The target, a THD domain-containing protein from teleost fish: MLSSAASALLNVVLYSQVLFKSPSTVMGYIIQSWGSTNPETASTELLRCLQEMPDETPANSCYTAGIVQLHQGDELELVIPYRPQALVSMDADSTFFGVLQLN

The starting binder, a 116-residue nanobody: EVQLVESGGGQVETGGSLRLSCQASGSVASITYYAWFRQRPGKEREFVATIDSFDGYTTYGSSVKGRFTISRDNAKSTVYLQMNSLKPEDTAVYYCYAYRRSRESWGQGTQVTVSS

The predicted pose of the binder on its target:
Amino acid sequence: MLSSAASALLNVVLYSQVLFKSPSTVMGYIIQSWGSTNPETASTELLRCLQEMPDETPANSCYTAGIVQLHQGDELELVIPYRPQALVSMDADSTFFGVLQLN
Amino acid sequence: EVQLVESGGGQVETGGSLRLSCQASGSVASITYYAWFRQRPGKEREFVATIDSFDGYTTYGSSVKGRFTISRDNAKSTVYLQMNSLKPEDTAVYYCYAYRRSRESWGQGTQVTVSS
């Protein structure tokens, strides 16, 4: 058994929401994974969420969920590509990221 | 890590066009998205445009939407900013930006001057 590269496959429910408060035409995020063996390799996009933002009332939530396969030891990252400009509500009821393993 | 080098800045008349380039080197395969920012005289650095590394989705700041286009050439690890219908208000230092696994990389900037 050894070698971290031979880790088991996991079926995982990912779910996430971000409440954006920025006046922009589109806000969103991606959820990606990184393999545990080489952090310099390309990541894998798992899920993506996009929402249009109204000019007058610039608040909208962006929710997504899905079942993905990961290897044990993989890292997950939620990235807001527009993060320097994004205003996000950090209340737990508004912005959250969840993982549920389906053994 | 990631190094970014901008080029293509210069002087142009109102209504003119310029195309900025940003050459990325180093750990480029792990970049999640690129962006352009600018800093106008006396102002804080502001967002101009983004393009992600997966399917090339783009987003623009409201002041440049419809006039500027961000694009990239993966084979050359290069990101472009096509700037059309330039206005004196677009005069700024333009910075290339890349995000990679919790790290930000910035270029040194290239000056764009739009004469009236």

The site on the target combined strand residues, including Ile30, Gln32, Trp34, Arg48, Glu75, Glu77 and Val79, with loops around Pro39 and Pro81. All three of the nanobody's binding loops (CDR1, CDR2 and CDR3) reached it, as did part of the framework. Residues are numbered sequentially along each chain, without an antibody numbering scheme. Every structure and binding outcome here was predicted by computer, and none was measured.

## Mutant 1: position 30

Changing serine 30 to lysine in CDR1 was predicted to weaken binding. The serine had rested against the target's Trp34, and with lysine the complex could not be modelled confidently. A long, charged side chain may have been too much for a spot beside that large ring.

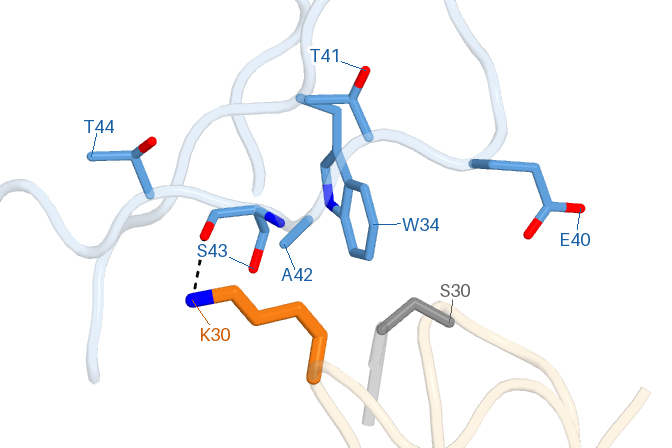
Serine 30 to lysine near the target's Trp34 and Glu40 to Thr44, with the old side chain gray, the new one orange and target residues blue. Only one of the repeated predictions is pictured each time, with dashes for its possible hydrogen bonds; the discussion ignores those that don't recur across predictions.

## Mutant 2: position 54

The substitution of phenylalanine 54 to glycine, in CDR2, was expected to reduce affinity sharply. The ring had lain against the target's Ile30, Gln32 and Glu45, and no reliable binding arrangement emerged without it. Glycine has no side chain, so it probably left that surface uncovered while also loosening the loop.

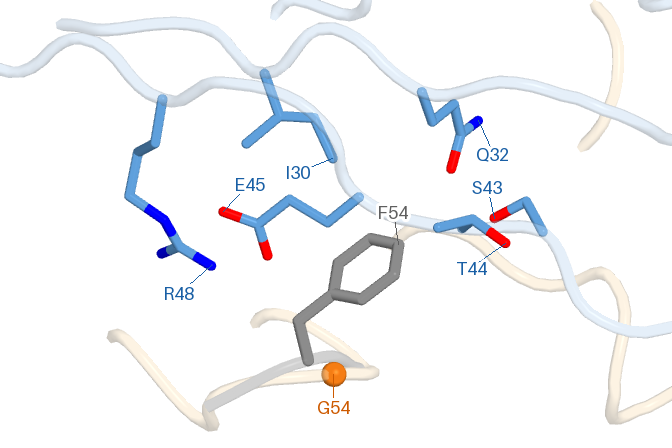
Phenylalanine 54 to glycine, laid onto the earlier design's pose, near the target's Ile30, Gln32 and Glu45.

## Mutant 3: position 33

With tyrosine 33 changed to isoleucine, the nanobody was predicted to bind worse. This CDR1 tyrosine had touched the target's Val79 and Pro81 and hydrogen-bonded to the Pro81 backbone. The mutant's placement was uncertain. Isoleucine is hydrophobic too, but lacks the flat ring and hydroxyl that seem to have suited this spot.

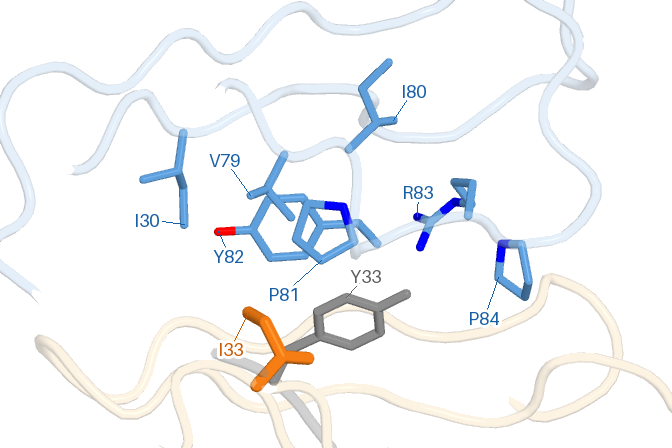
Tyrosine 33 to isoleucine beside the target's Val79, Pro81 and Tyr82.

## Mutant 4: position 101

In CDR3, arginine 101 to tyrosine was expected to hurt binding. The arginine had packed against the target's Trp34 and Pro39, hydrogen-bonded to the Pro39 backbone and formed a salt bridge with Glu75. Tyrosine gave no dependable model of the complex. Its ring can pack, but it cannot supply the positive charge that Glu75 likely favored.

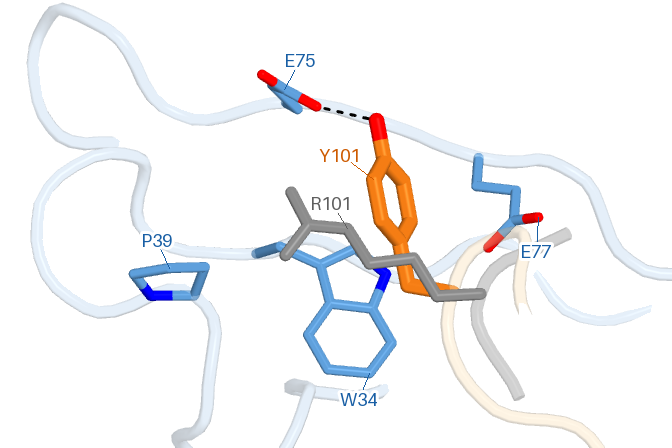
Arginine 101 to tyrosine among the target's Trp34, Pro39, Glu75 and Glu77.

## Mutant 5: position 32

Changing threonine 32 to asparagine in CDR1 was predicted to enhance affinity, and this mutant became the best design so far. Like threonine, asparagine hydrogen-bonded to the target's Gln32 and touched Val79, but the nanobody as a whole shifted.

Its Ala29 and Ser30 now met the target's Ala42, and Ser30 hydrogen-bonded to the backbone of the target's Ser43. In exchange, the binder's Tyr33 left Val79, its Phe54 left Glu45, and its Asp52 lost a salt bridge with Arg48. The benefit may have come from this reseating, since position 32 kept the same partners.

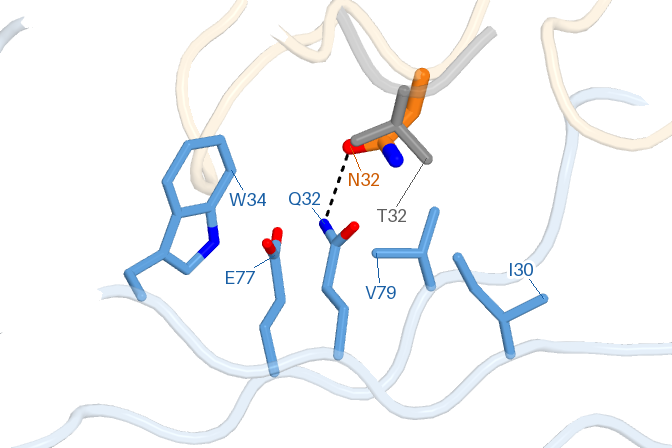
Threonine 32 to asparagine beside the target's Gln32 and Val79.

## Mutant 6: position 52

Aspartate 52 to glutamate, in CDR2, was predicted to diminish binding greatly. In the shifted arrangement, the aspartate had formed a salt bridge with the target's Arg83. Glutamate kept the charge, yet the nanobody could no longer be placed with confidence. One extra methylene group may have pushed the carboxylate too far for the available space.

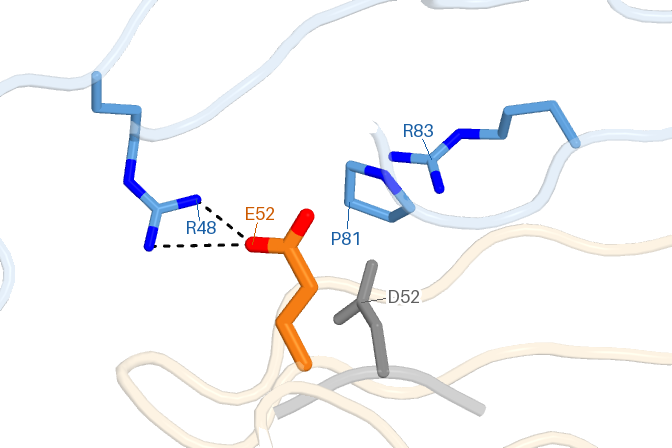
Aspartate 52 to glutamate near the target's Arg48, Pro81 and Arg83.

## Mutant 7: positions 53 and 104

This mutant combined serine 53 to methionine in CDR2 with glutamate 104 to serine in CDR3, and was predicted to bind better. Both substitutions were carried forward.

Neither position touched the target consistently, before or after. Elsewhere, the binder's Asp52 settled against the target's Pro81, while its Ser27 and Arg101 gained hydrogen bonds to the target backbone at Pro39 and Ser36, respectively. The effect was presumably indirect, and it cannot be assigned to either substitution alone.

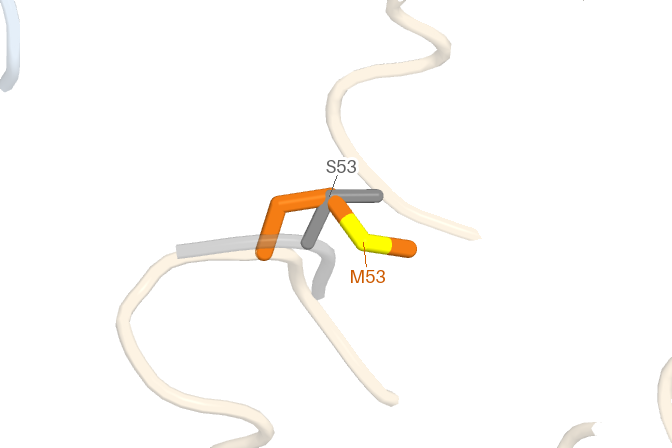
Serine 53 to methionine, with no target residue close enough to be drawn.

## Mutant 8: positions 99 and 100

Together, tyrosine 99 to valine and arginine 100 to leucine in CDR3 were expected to hurt binding badly. The tyrosine had covered the target's Val79, while the arginine had leaned on Trp34 and hydrogen-bonded to the backbone of Pro39 and Thr41. The mutant yielded no trustworthy complex. Valine has less reach and leucine's side chain cannot donate hydrogen bonds, so either or both could have been responsible.

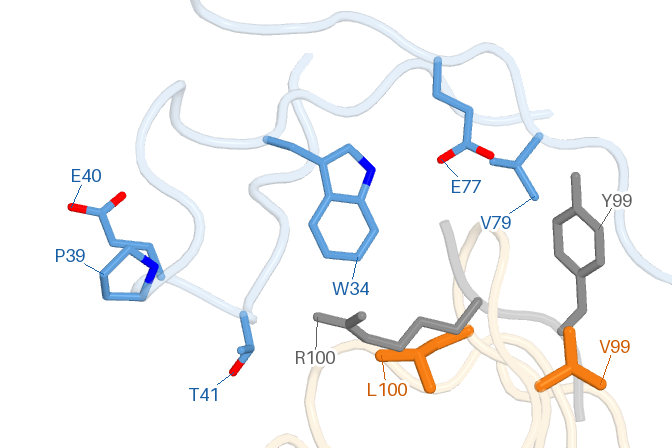
Tyrosine 99 to valine and arginine 100 to leucine near the target's Trp34, Pro39, Thr41 and Val79.

## Mutant 9: position 58

A large drop in affinity was predicted for threonine 58 to proline in CDR2. Neither residue made a lasting contact with the target. However, the neighboring Tyr57 lost touch with the target's Arg83, and the binder's Ser27 and Arg101 lost their newly gained hydrogen bonds. Proline restricts the backbone and lacks an amide hydrogen, so it may have distorted the strand supporting CDR2.

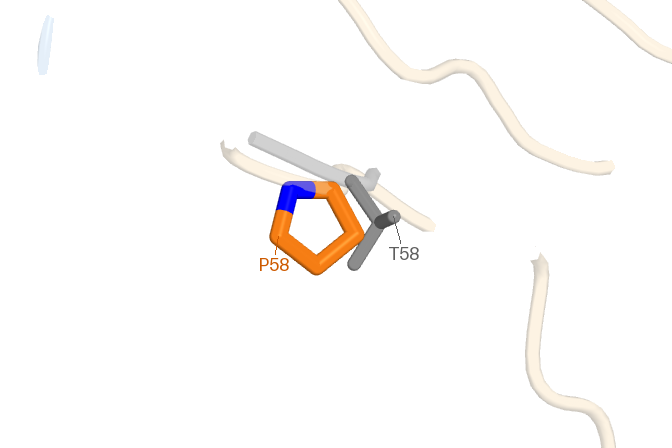
Threonine 58 to proline, with no target residue near enough to appear.

## Mutant 10: position 102

Changing serine 102 to arginine in CDR3 was predicted to make binding far worse. The serine had hydrogen-bonded to the target's Glu77 through both its backbone and its side chain. Although arginine would complement that glutamate's charge, its model was unreliable. The close approach to Glu77 probably left room only for a small residue.

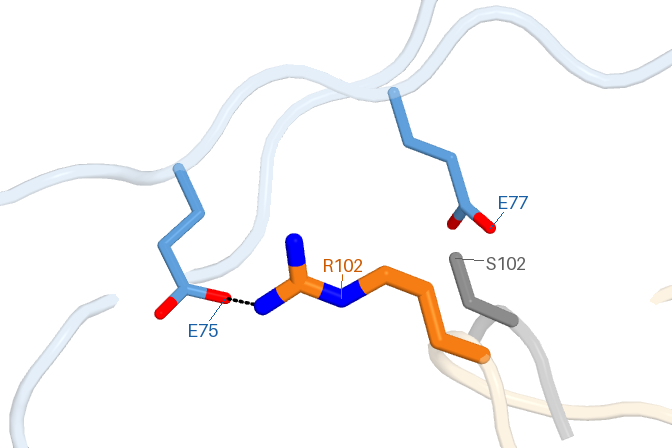
Serine 102 to arginine beside the target's Glu75 and Glu77.

## Mutant 11: position 55

Aspartate 55 to proline, in CDR2, was expected to boost binding, and it joined the best design so far. The aspartate had formed a salt bridge with the target's Arg48, which proline only grazed. Meanwhile the binder's Met53 came to rest on the target's Ile30, Val79 and Pro81.

The binder's Tyr57 also left Arg83, and its Arg101 lost a hydrogen bond to the target's Asn38 backbone. Proline plausibly held the loop in a shape that presented methionine to the hydrophobic patch, outweighing these losses.

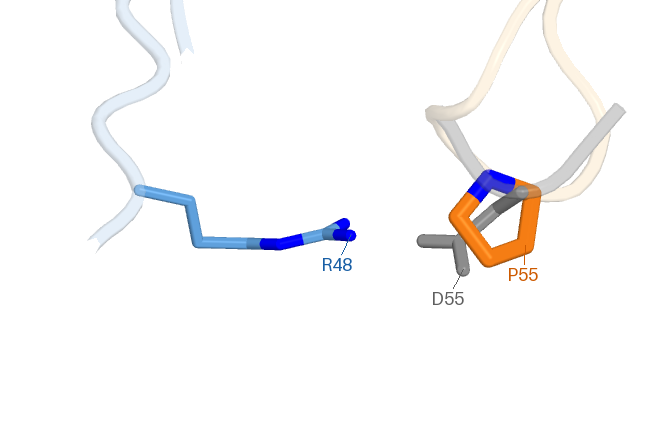
Aspartate 55 to proline next to the target's Arg48.

## Mutant 12: position 50

The mutant with threonine 50 changed to tryptophan, in CDR2, was predicted to bind much worse. Threonine had only brushed the target's Tyr82 and Arg83, and tryptophan left the binding arrangement unresolved. A light contact need not mean spare room, and the bulky ring may have crowded this target loop.

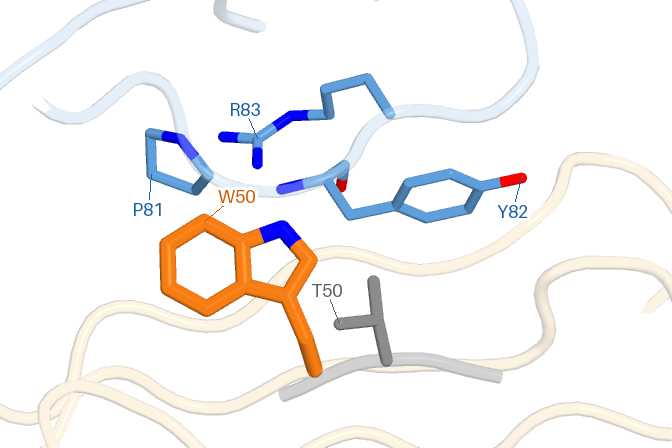
Threonine 50 to tryptophan facing the target's Pro81, Tyr82 and Arg83.

## Mutant 13: position 53

Methionine 53 to threonine was expected to reduce affinity substantially. Methionine had spanned the target's Ile30, Val79 and Pro81, whereas threonine made no steady contact. A new contact between the binder's Thr50 and the target's Tyr82 did not compensate. Like the original serine, threonine was probably too short and polar for this patch, which supports a direct role for methionine once Pro55 was present.

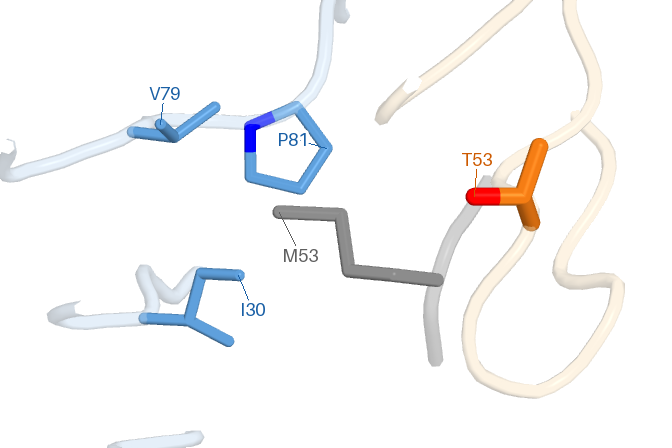
Methionine 53 to threonine by the target's Ile30, Val79 and Pro81.

## Mutant 14: position 27

Serine 27 to aspartate, in CDR1, left predicted binding about the same and was not kept. The serine's hydrogen bond to the target's Glu40 disappeared, as might be expected with two acids close together. The binder's Arg100 also lost its hydrogen bond to the target's Pro39 backbone. Apparently neither bond was essential.

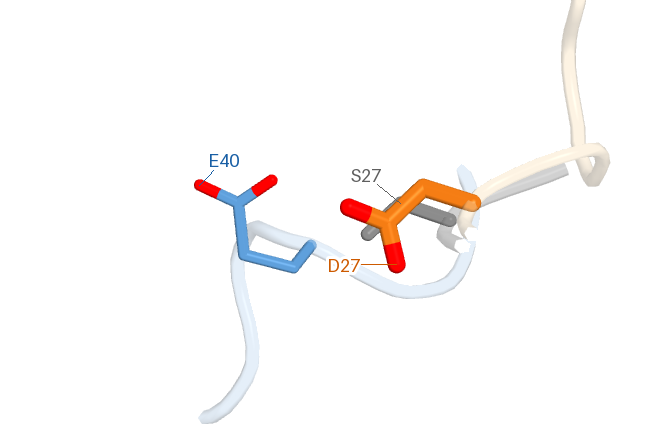
Serine 27 to aspartate near the target's Glu40.

## Mutant 15: positions 57 and 102

Pairing tyrosine 57 to glutamate in CDR2 with serine 102 to arginine in CDR3 was predicted to diminish binding severely. The tyrosine had touched the target's Val26, the serine had hydrogen-bonded to Glu77, and the mutant could not be positioned reliably. Arginine 102 alone had already caused a large predicted loss, so this result says little about glutamate 57.

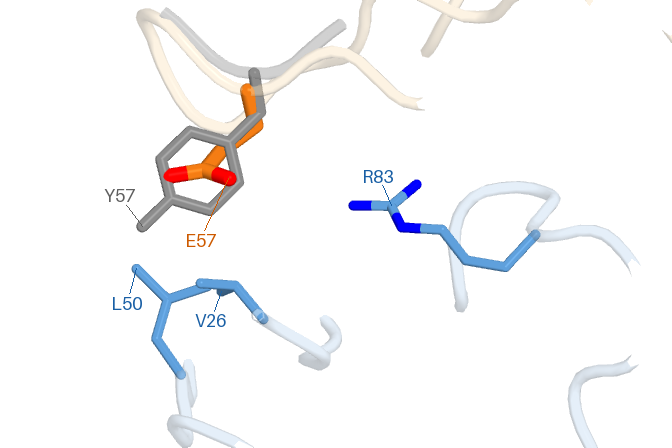
Tyrosine 57 to glutamate near the target's Val26, Leu50 and Arg83.

## Mutant 16: position 32

Changing asparagine 32 to tryptophan was expected to hurt binding greatly. Asparagine had hydrogen-bonded to the target's Gln32 while touching Val79, and tryptophan produced no convincing complex. Both threonine and asparagine had been accommodated here, which suggests a space suited to a compact polar side chain.

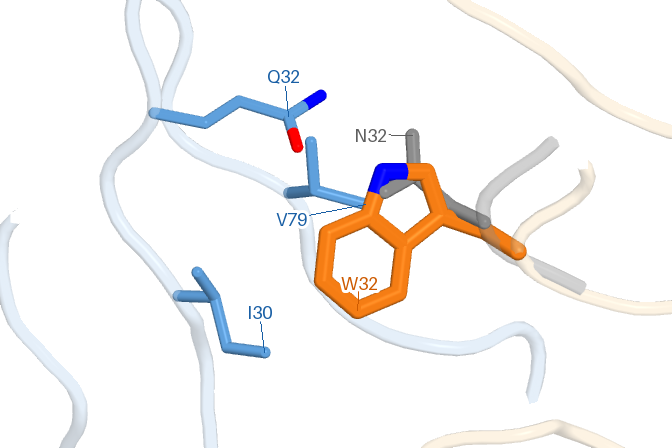
Asparagine 32 to tryptophan among the target's Ile30, Gln32 and Val79.

## Mutant 17: position 29

Alanine 29 to leucine, in CDR1, made little difference to predicted affinity, so alanine stayed. Leucine preserved the contact with the target's Ala42 and also reached Thr41. There seemed to be room for a larger residue, but the added contact brought no evident benefit.

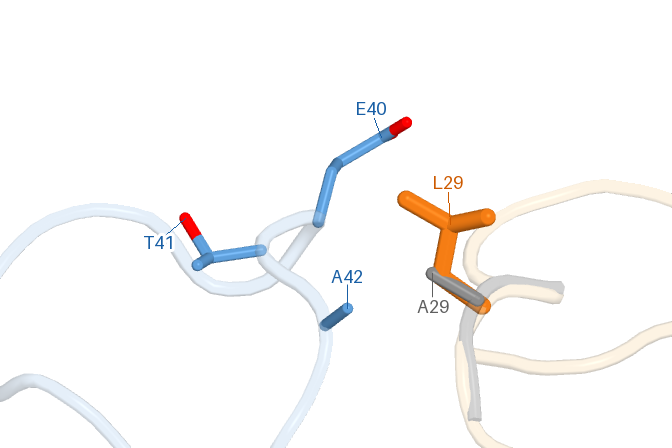
Alanine 29 to leucine beside the target's Thr41 and Ala42.

## What this target wants

The best design overall was mutant 11: EVQLVESGGGQVETGGSLRLSCQASGSVASINYYAWFRQRPGKEREFVATIDMFPGYTTYGSSVKGRFTISRDNAKSTVYLQMNSLKPEDTAVYYCYAYRRSRSSWGQGTQVTVSS

It carried threonine 32 to asparagine, serine 53 to methionine, aspartate 55 to proline and glutamate 104 to serine. Its interface was modelled confidently, and it was predicted to bind far better than the starting nanobody.

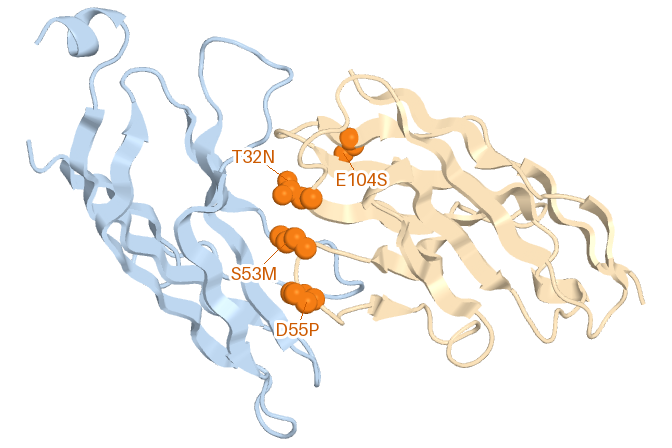
The final complex, with the target pale blue, the binder pale orange and side chains that differ from the start as orange spheres.

The predictions favored hydrophobic cover for the target's Ile30, Val79 and Pro81. The binder supplied it with a long methionine at 53 and aromatic rings at 33 and 54, apparently helped by proline at 55. Tyr99 also covered Val79, though it was never changed alone.

Around that patch, they favored polar side chains of the right length. On the binder, these were asparagine at 32 for the target's Gln32, aspartate at 52 for Arg83, arginine at 101 for Glu75 and Trp34, and serine at 102 for Glu77. Arg100 added packing on Trp34 and bonds to the target backbone, though its own contribution was not isolated.

Binder positions 27 and 29 tolerated the substitutions tried. The predictions argued against larger side chains at 30, 32, 50, 52 and 102, even with a matching charge, and against trimming 33, 53 or 54, removing the charge at 101 or placing proline at 58.